Mutating a minibinder against cobalt-precorrin-5A hydrolase

The target is cobalt-precorrin-5A hydrolase from Methanosarcinales, or possibly one domain of it. Its binding site combines hydrophobic side chains, basic loop residues and accessible backbone.

Target sequence: MIVGIGARRGVTKQEVIDAVSVCLSDLNLSLTDVDSFASSVLKADEAGLIEAVAELGKSIQFLPDDVLNETVPESESQAERFGLKGVAEPAALALSIHKKLISKKKVYGRVTIAVAE

Starting binder, 65 residues: MSVKEILKKLINILRRIKVEPRDEDFEEFRKYYKEYKKQEKNNPSEIDPKDLDEFLDLFDIFVFQ

Predicted complex (target, then binder):
């Protein structure tokens, strides 16, 4: 499964780890079910996000807008008025094999998570 | 138009949208954002890090999820 992740600028490593832990627990999943993480190139300089995913023993890809915009997310996004589709759902879908959301985006403090397969 | 000028324009558009969202500002943003992405690819060394940081801070309010 692919974990799509968005976050506010300045998110901490611990905020991301805690968010992922709660999300996976809610879905009755473990880290062994996670193939990789995905986000937007807009988050590529977020040290807290990068460090958290590395501590979890996983990789993260930062995807360009045109890749994310080719996806069909299920949830609405404020980003649509700007010509974008958001982060969490588009990123999870973009790297997924079946283009199927296991979990729609949910907000965990300053972190947003979606899961796709 | 230079990448520096485009980025400052995008910052100013986002400041206006933050105060009061108007359809014309979103249209203008989409136009200049498309041009910014083209210039970012072609002229990355001309991007001022301070302006980029300000742009990303403002834009994140609307697009982080």
């Amino acid at each position: 499964m692919i974990v799509g992740i968005g976050a506010r600028r300045g998110v901490t490593k611990q905020e991301v780890i805690d968010a992922v832990s709660v999300c996976l627990s809610d879905l009755n999943l473990s880290l062994t079910d996670v193939d990789s993480f995905a986000s937007s190139v807009l988050k590529a300089d977020e040290a807290g996000l990068i460090e958290a995913v590395a501590e979890l023993g996983k990789s993260i890809q930062f995807l360009p807008d045109d890749v994310l915009n080719e996806t069909v997310p299920e949830s609405e996004s404020q980003a649509e008025r700007f010509g974008l589709k958001g982060v969490a759902e588009p990123a999870a879908l973009a790297l997924s094999i079946h283009k199927k959301l296991i979990s729609k985006k949910k907000v965990y403090g300053r972190v947003t998570i979606a899961v796709a397969e | 138009m230079s990448v520096k000028e485009i980025l400052k324009k995008l910052i100013n558009i986002l400041r206006r949208i933050k105060v009061e969202p108007r359809d014309e500002d979103f249209e203008e943003f989409r136009k200049y954002y498309k041009e910014y992405k083209k210039q970012e690819k072609n002229n990355p060394s001309e991007i001022d890090p301070k302006d980029l940081d300000e742009f990303l801070d403002l834009f994140d309010i609307f697009v982080f999820q």

Initially, binder helices 1 to 3 gather around target Phe82, helix 3 also lies against target Arg8 and Arg9, and the binder's tail meets the target's backbone. All structures and changes in binding here come from computation, not measurement. Each step mutates the baseline, meaning the best design so far.

Problem 1. Rate Ile17→Val with Asp60→Leu as positive, negative or null for affinity.

Solution. Strongly negative, by prediction. In the baseline, binder Ile17 rests on target Phe82, while binder Asp60 forms salt bridges with target Arg8 and Lys43 and a hydrogen bond to the Arg9 backbone. The variant cannot be placed reliably. Leucine cannot supply those polar interactions, a plausible cause, although the mutations are not separated.

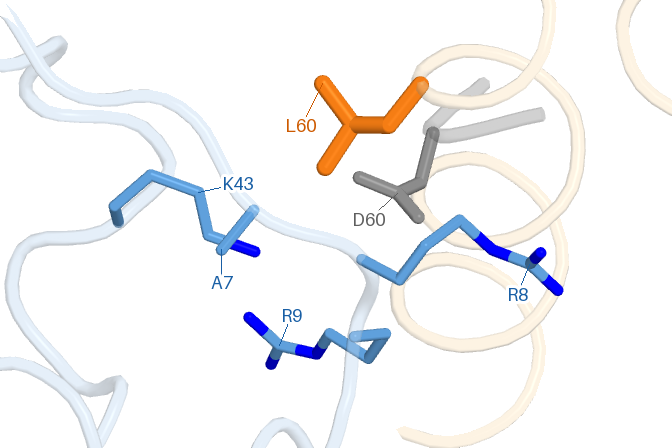
Asp60→Leu, with the old side chain gray, the new one orange, and target Ala7, Arg8, Arg9 and Lys43 blue. Here and below, any dashes link polar atoms that lie close in one sampled model; the text goes by what most predictions agree on, which may be fewer bonds.

Problem 2. Were the binder to carry Ile61→Asp, how would it fare relative to the baseline?

Solution. It is predicted to fare far better, and becomes the baseline. Ile61, on binder helix 3, only grazes target Arg8, whereas aspartate forms a salt bridge with it. A carboxylate presumably suits this positive neighbour better than a hydrocarbon does. Binder Val63 also shifts from target Ala79 to Leu42.

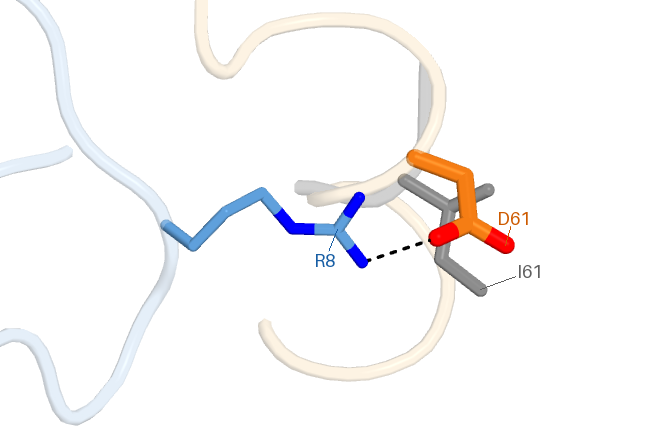
Ile61→Asp beside target Arg8.

Problem 3. Would Tyr33→Leu be a gain or a loss for binding?

Solution. A large predicted loss. Tyr33, on binder helix 2, hydrogen-bonds to target Asp65, and with leucine no convincing complex emerges. Leucine is shorter and has no hydroxyl, suggesting that this position needs tyrosine's reach or polar tip.

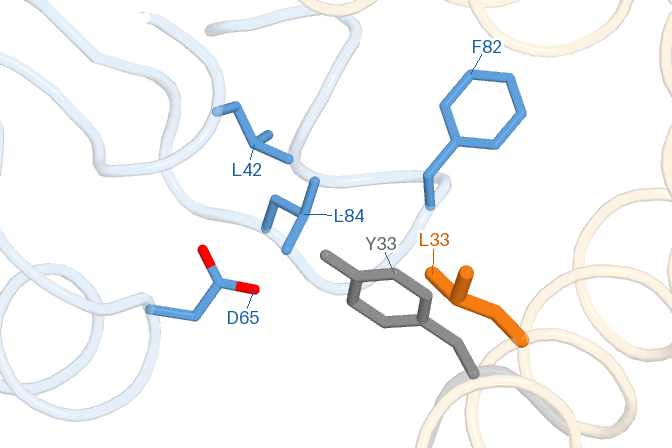
Tyr33→Leu among target Leu42, Asp65, Phe82 and Leu84.

Problem 4. Is binding impaired by Leu56→Lys with Asp57→Glu?

Solution. Yes, in the model it is. Both original helix 3 residues lie against target Arg9. Glu57 keeps the salt bridge that aspartate makes there but loses the packing. Binder Lys56 still touches Arg9 and pairs with target Asp45, yet brings positive charge close to the arginine. Repulsion or poorer packing may outweigh the new pairing.

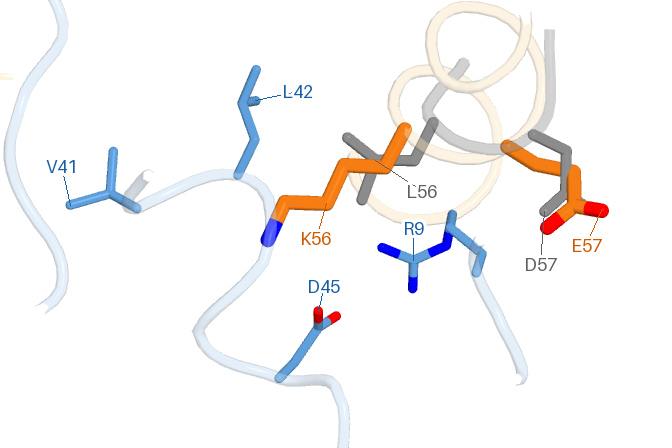
Leu56→Lys and Asp57→Glu with target Arg9, Val41, Leu42 and Asp45.

Problem 5. Is Asp57→Gln with Phe64→Ser positive, negative or null for affinity?

Solution. Positive, as computed, and both mutations are kept. Binder Gln57 stays against target Arg9, though positions 57 and 53 both lose their salt bridges to it. In the tail, Ser64 preserves phenylalanine's backbone hydrogen bond with target Ala7 and its contact with Arg8. The ring seems dispensable, but these contacts do not explain the improvement.

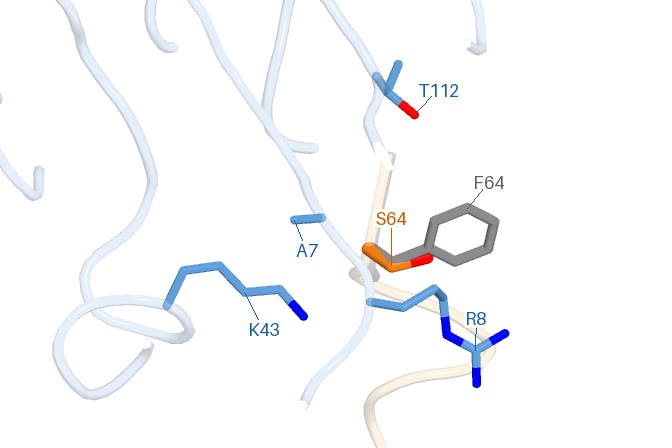
Phe64→Ser near target Ala7, Arg8, Lys43 and Thr112.

Problem 6. How would a binder carrying Arg30→Glu and Leu56→Met compare with the baseline?

Solution. It is expected to bind far worse. Arg30, on binder helix 2, hydrogen-bonds to the backbone of target Arg81 and lies over Phe82 and Gly83, while binder Leu56 leans on target Arg9. The variant's position is uncertain. Glutamate's side chain cannot donate that hydrogen bond, which may matter, but methionine could share the blame.

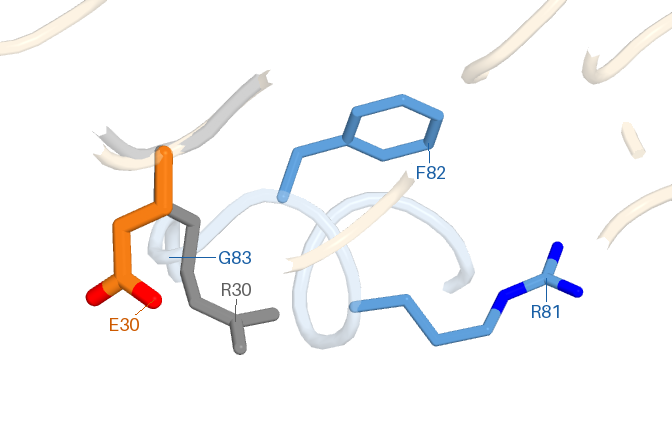
Arg30→Glu, laid onto the earlier design's pose, with target Arg81, Phe82 and Gly83.

Problem 7. Would binding gain or lose from Glu35→Leu with Gln65→Asp?

Solution. It is predicted to gain, and the pair joins the baseline. Binder position 35 makes no lasting target contact in either form. The binder's terminal residue keeps its backbone hydrogen bond with target Ala88 and, as aspartate, trades contact with Thr112 for a hydrogen bond to Ser77 and a salt bridge with Lys105. These polar links are a plausible explanation, though neither mutation is tested alone.

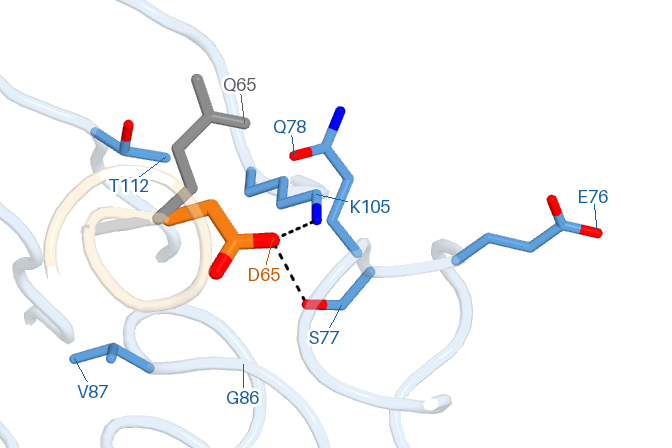
Binder Gln65→Asp amid target residues including Ser77, Lys105 and Thr112.

Problem 8. Does Arg22→Leu with Phe62→Met impair binding?

Solution. Yes, severely, according to the prediction. Binder Arg22 sits in a loop without a regular target partner. Phe62, on helix 3, presses against target Phe82 and makes a backbone hydrogen bond with Ala79. The variant yields no trustworthy arrangement, and this step cannot tell which mutation is responsible.

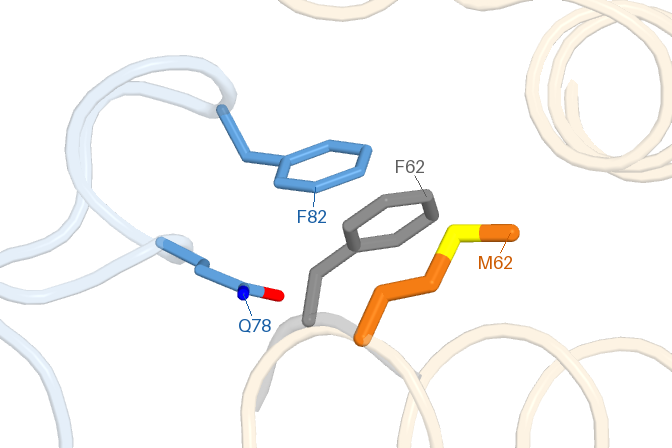
Phe62→Met with target Gln78 and Phe82.

Problem 9. Rate Phe62→Met alone as positive, negative or null for affinity.

Solution. Strongly negative in the model. Methionine still reaches target Phe82, but the backbone bond with Ala79 disappears. Binder Asp60 also loses its hold on target Arg8 and the Arg9 backbone, instead pairing with the Arg9 side chain and approaching the like-charged target Glu46. The aromatic ring probably seats this end of helix 3, and its removal could suffice to explain step 8.

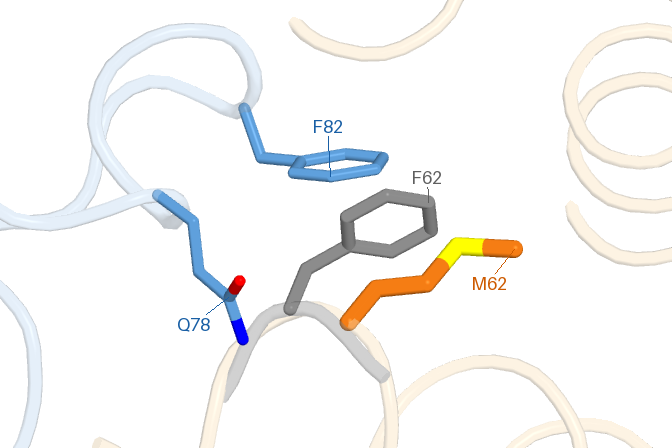
Phe62→Met beside target Gln78 and Phe82.

Problem 10. Were the binder to carry Arg22→Leu and Gln39→Leu, how would it fare?

Solution. Worse than the baseline, by prediction. Neither the binder's loop position 22 nor its helix 2 position 39 engages the target consistently, before or after. Binder Gln57 slips off target Arg9, but the contacts offer no direct explanation.

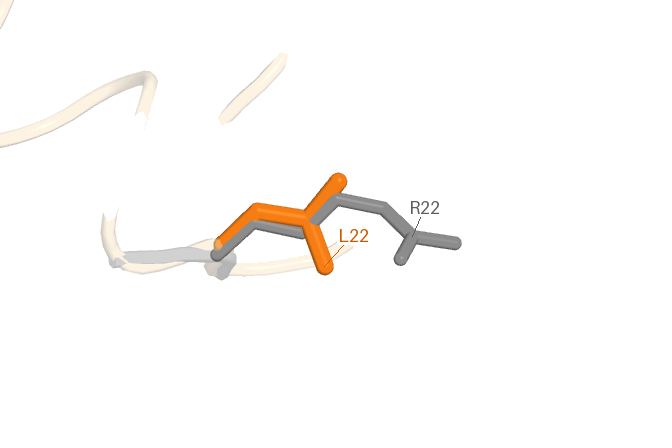
Arg22→Leu, with no target residue close enough to draw.

Problem 11. Would Arg22→Leu with Pro44→Ala be a gain or a loss?

Solution. A predicted loss of binding. Both are binder loop positions with no persistent target contact in either design, so the interface gives no reason. Every variant containing Leu22 fares worse, hinting that arginine helps the binder's own structure, but that mutation is never isolated.

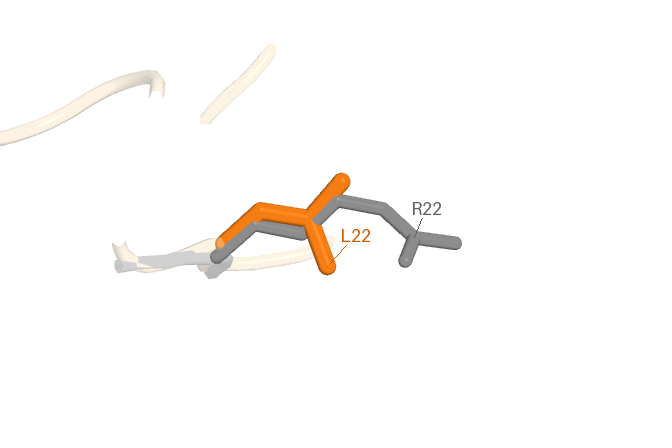
Arg22→Leu, with no target residue within drawing range.

Problem 12. Is binding impaired by Pro49→Lys?

Solution. No, predicted binding is about the same, and the baseline stands. Neither residue at this helix 3 position has a stable target partner. Binder Asp53 moves near the like-charged target Asp45, and binder Gln57 leaves target Arg9, apparently at little net cost.

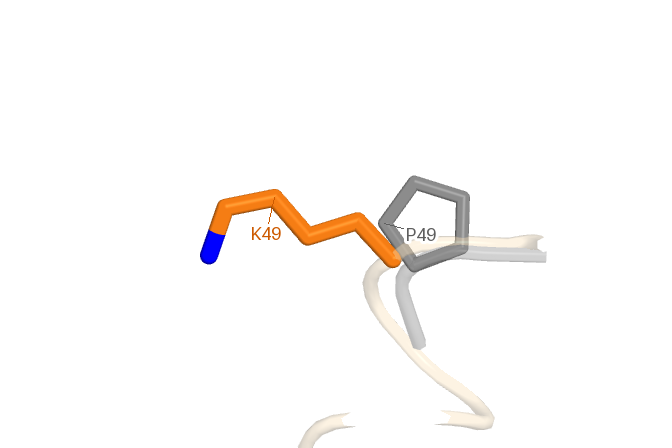
Pro49→Lys, with no target residue near enough to show.

Problem 13. Is Gln39→Leu with Gln57→Asp positive, negative or null for affinity?

Solution. Roughly null, as computed, so neither is kept. Binder position 39 stays out of the interface. Asp57 exchanges packing against target Arg9 for a salt bridge, and binder Asp53 regains its own. Unless Leu39 masks a benefit, extra charge pairing with Arg9 seems to add little.

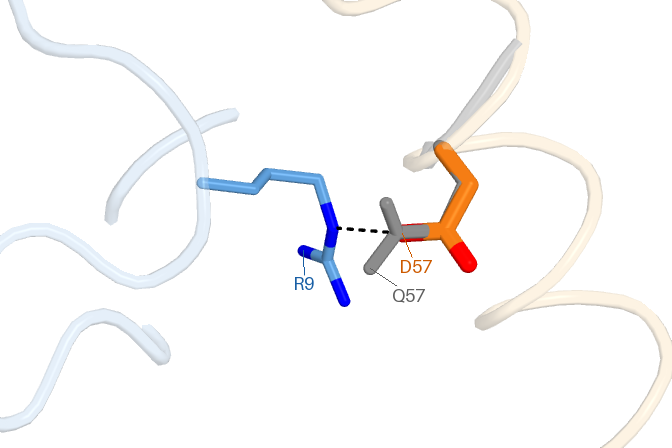
Gln57→Asp beside target Arg9.

Problem 14. With Phe29→Asp and Asp60→Glu, how would the binder compare with the baseline?

Solution. It is expected to bind far worse, and no dependable placement is found. Phe29, on binder helix 2, belongs to the hydrophobic cluster around target Phe82, where burying a charge is probably costly. Binder Glu60 keeps its charge but may be too long to fit among target Arg8, Arg9 and Lys43. Either could be responsible.

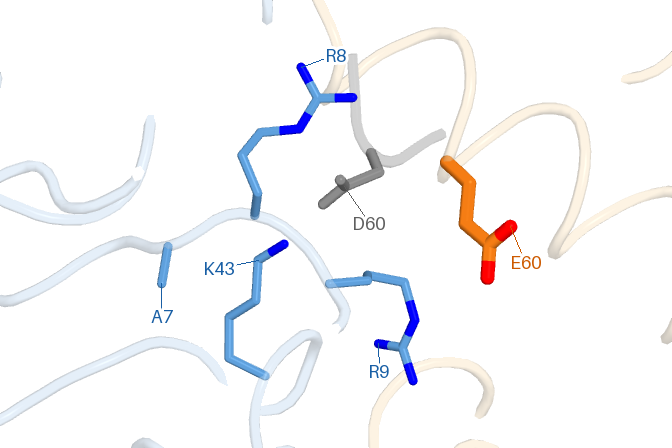
Asp60→Glu, laid onto the earlier design's pose, with target Ala7, Arg8, Arg9 and Lys43.

Problem 15. Would Gln57→Asp with Phe62→Met be a gain or a loss for binding?

Solution. A large computed loss. Binder Asp57 forms a salt bridge with target Arg9, while Met62 again touches target Phe82 without the backbone bond to Ala79. Binder Arg30 and Tyr33 lose packing against target Gly83 and Asp65, respectively. Given steps 9 and 13, methionine is the likely cause.

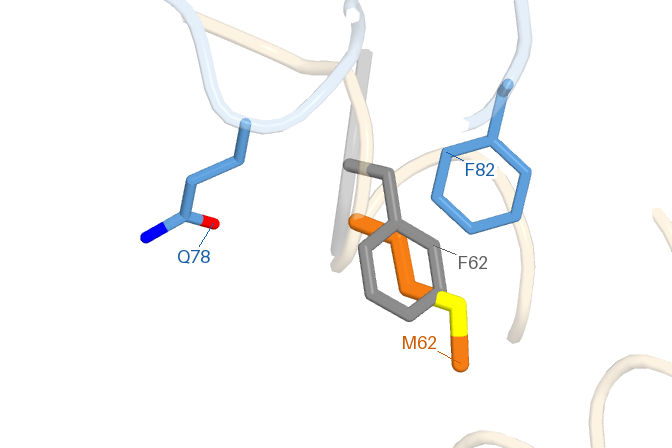
Phe62→Met near target Gln78 and Phe82.

Problem 16. Does Arg30→Glu with Gln57→Lys impair binding?

Solution. Yes, the model has it weakened. Binder Glu30 loses arginine's contacts with target Arg81, Phe82 and Gly83. Binder Lys57 only brushes target Arg9, where glutamine rests against it, perhaps because like charges repel. Together with step 6, this suggests that Arg30 is useful, without isolating it.

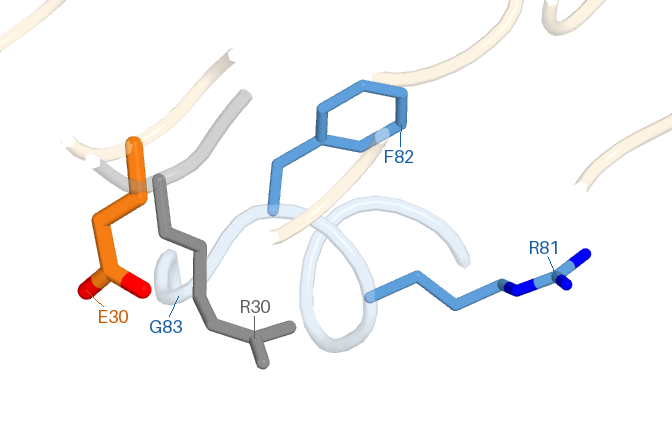
Arg30→Glu with target Arg81, Phe82 and Gly83.

The best design overall comes from step 7 and carries Glu35→Leu, Asp57→Gln, Ile61→Asp, Phe64→Ser and Gln65→Asp. Its interface is modelled with confidence, and it is predicted to bind far better than the start.

Final binder: MSVKEILKKLINILRRIKVEPRDEDFEEFRKYYKLYKKQEKNNPSEIDPKDLDEFLQLFDDFVSD

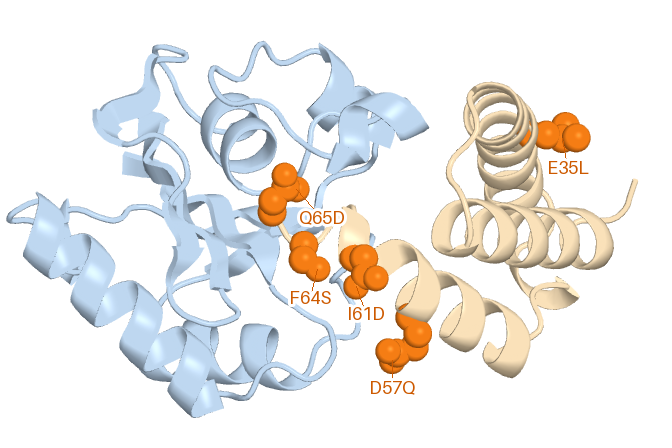
The final complex, with the target pale blue, the binder pale orange, and side chains that differ from the start as orange spheres.

The predictions favor a binder that surrounds target Phe82 with hydrophobic side chains, here Leu14, Ile17, Phe26, Phe29, Phe59 and Phe62. At the rim, they favor binder Tyr33 reaching target Asp65 and, less certainly, binder Arg30 meeting the backbone of target Arg81.

Toward target Arg8 and Lys43 they favor short acidic side chains: clearly binder Asp61 for Arg8, and probably Asp60 for both. The tail pairs with the backbone of target Ala7 and Ala88, accepts serine at binder position 64, and appears to suit a terminal aspartate near target Ser77 and Lys105. Against target Arg9, binder Leu56 and a neutral Gln57 suffice.

The clearest things to avoid are methionine at binder position 62 and leucine at 33. Paired mutations also caution against positive charge at 56 or 57, acid at 29 or 30, and replacing Asp60 or Arg22.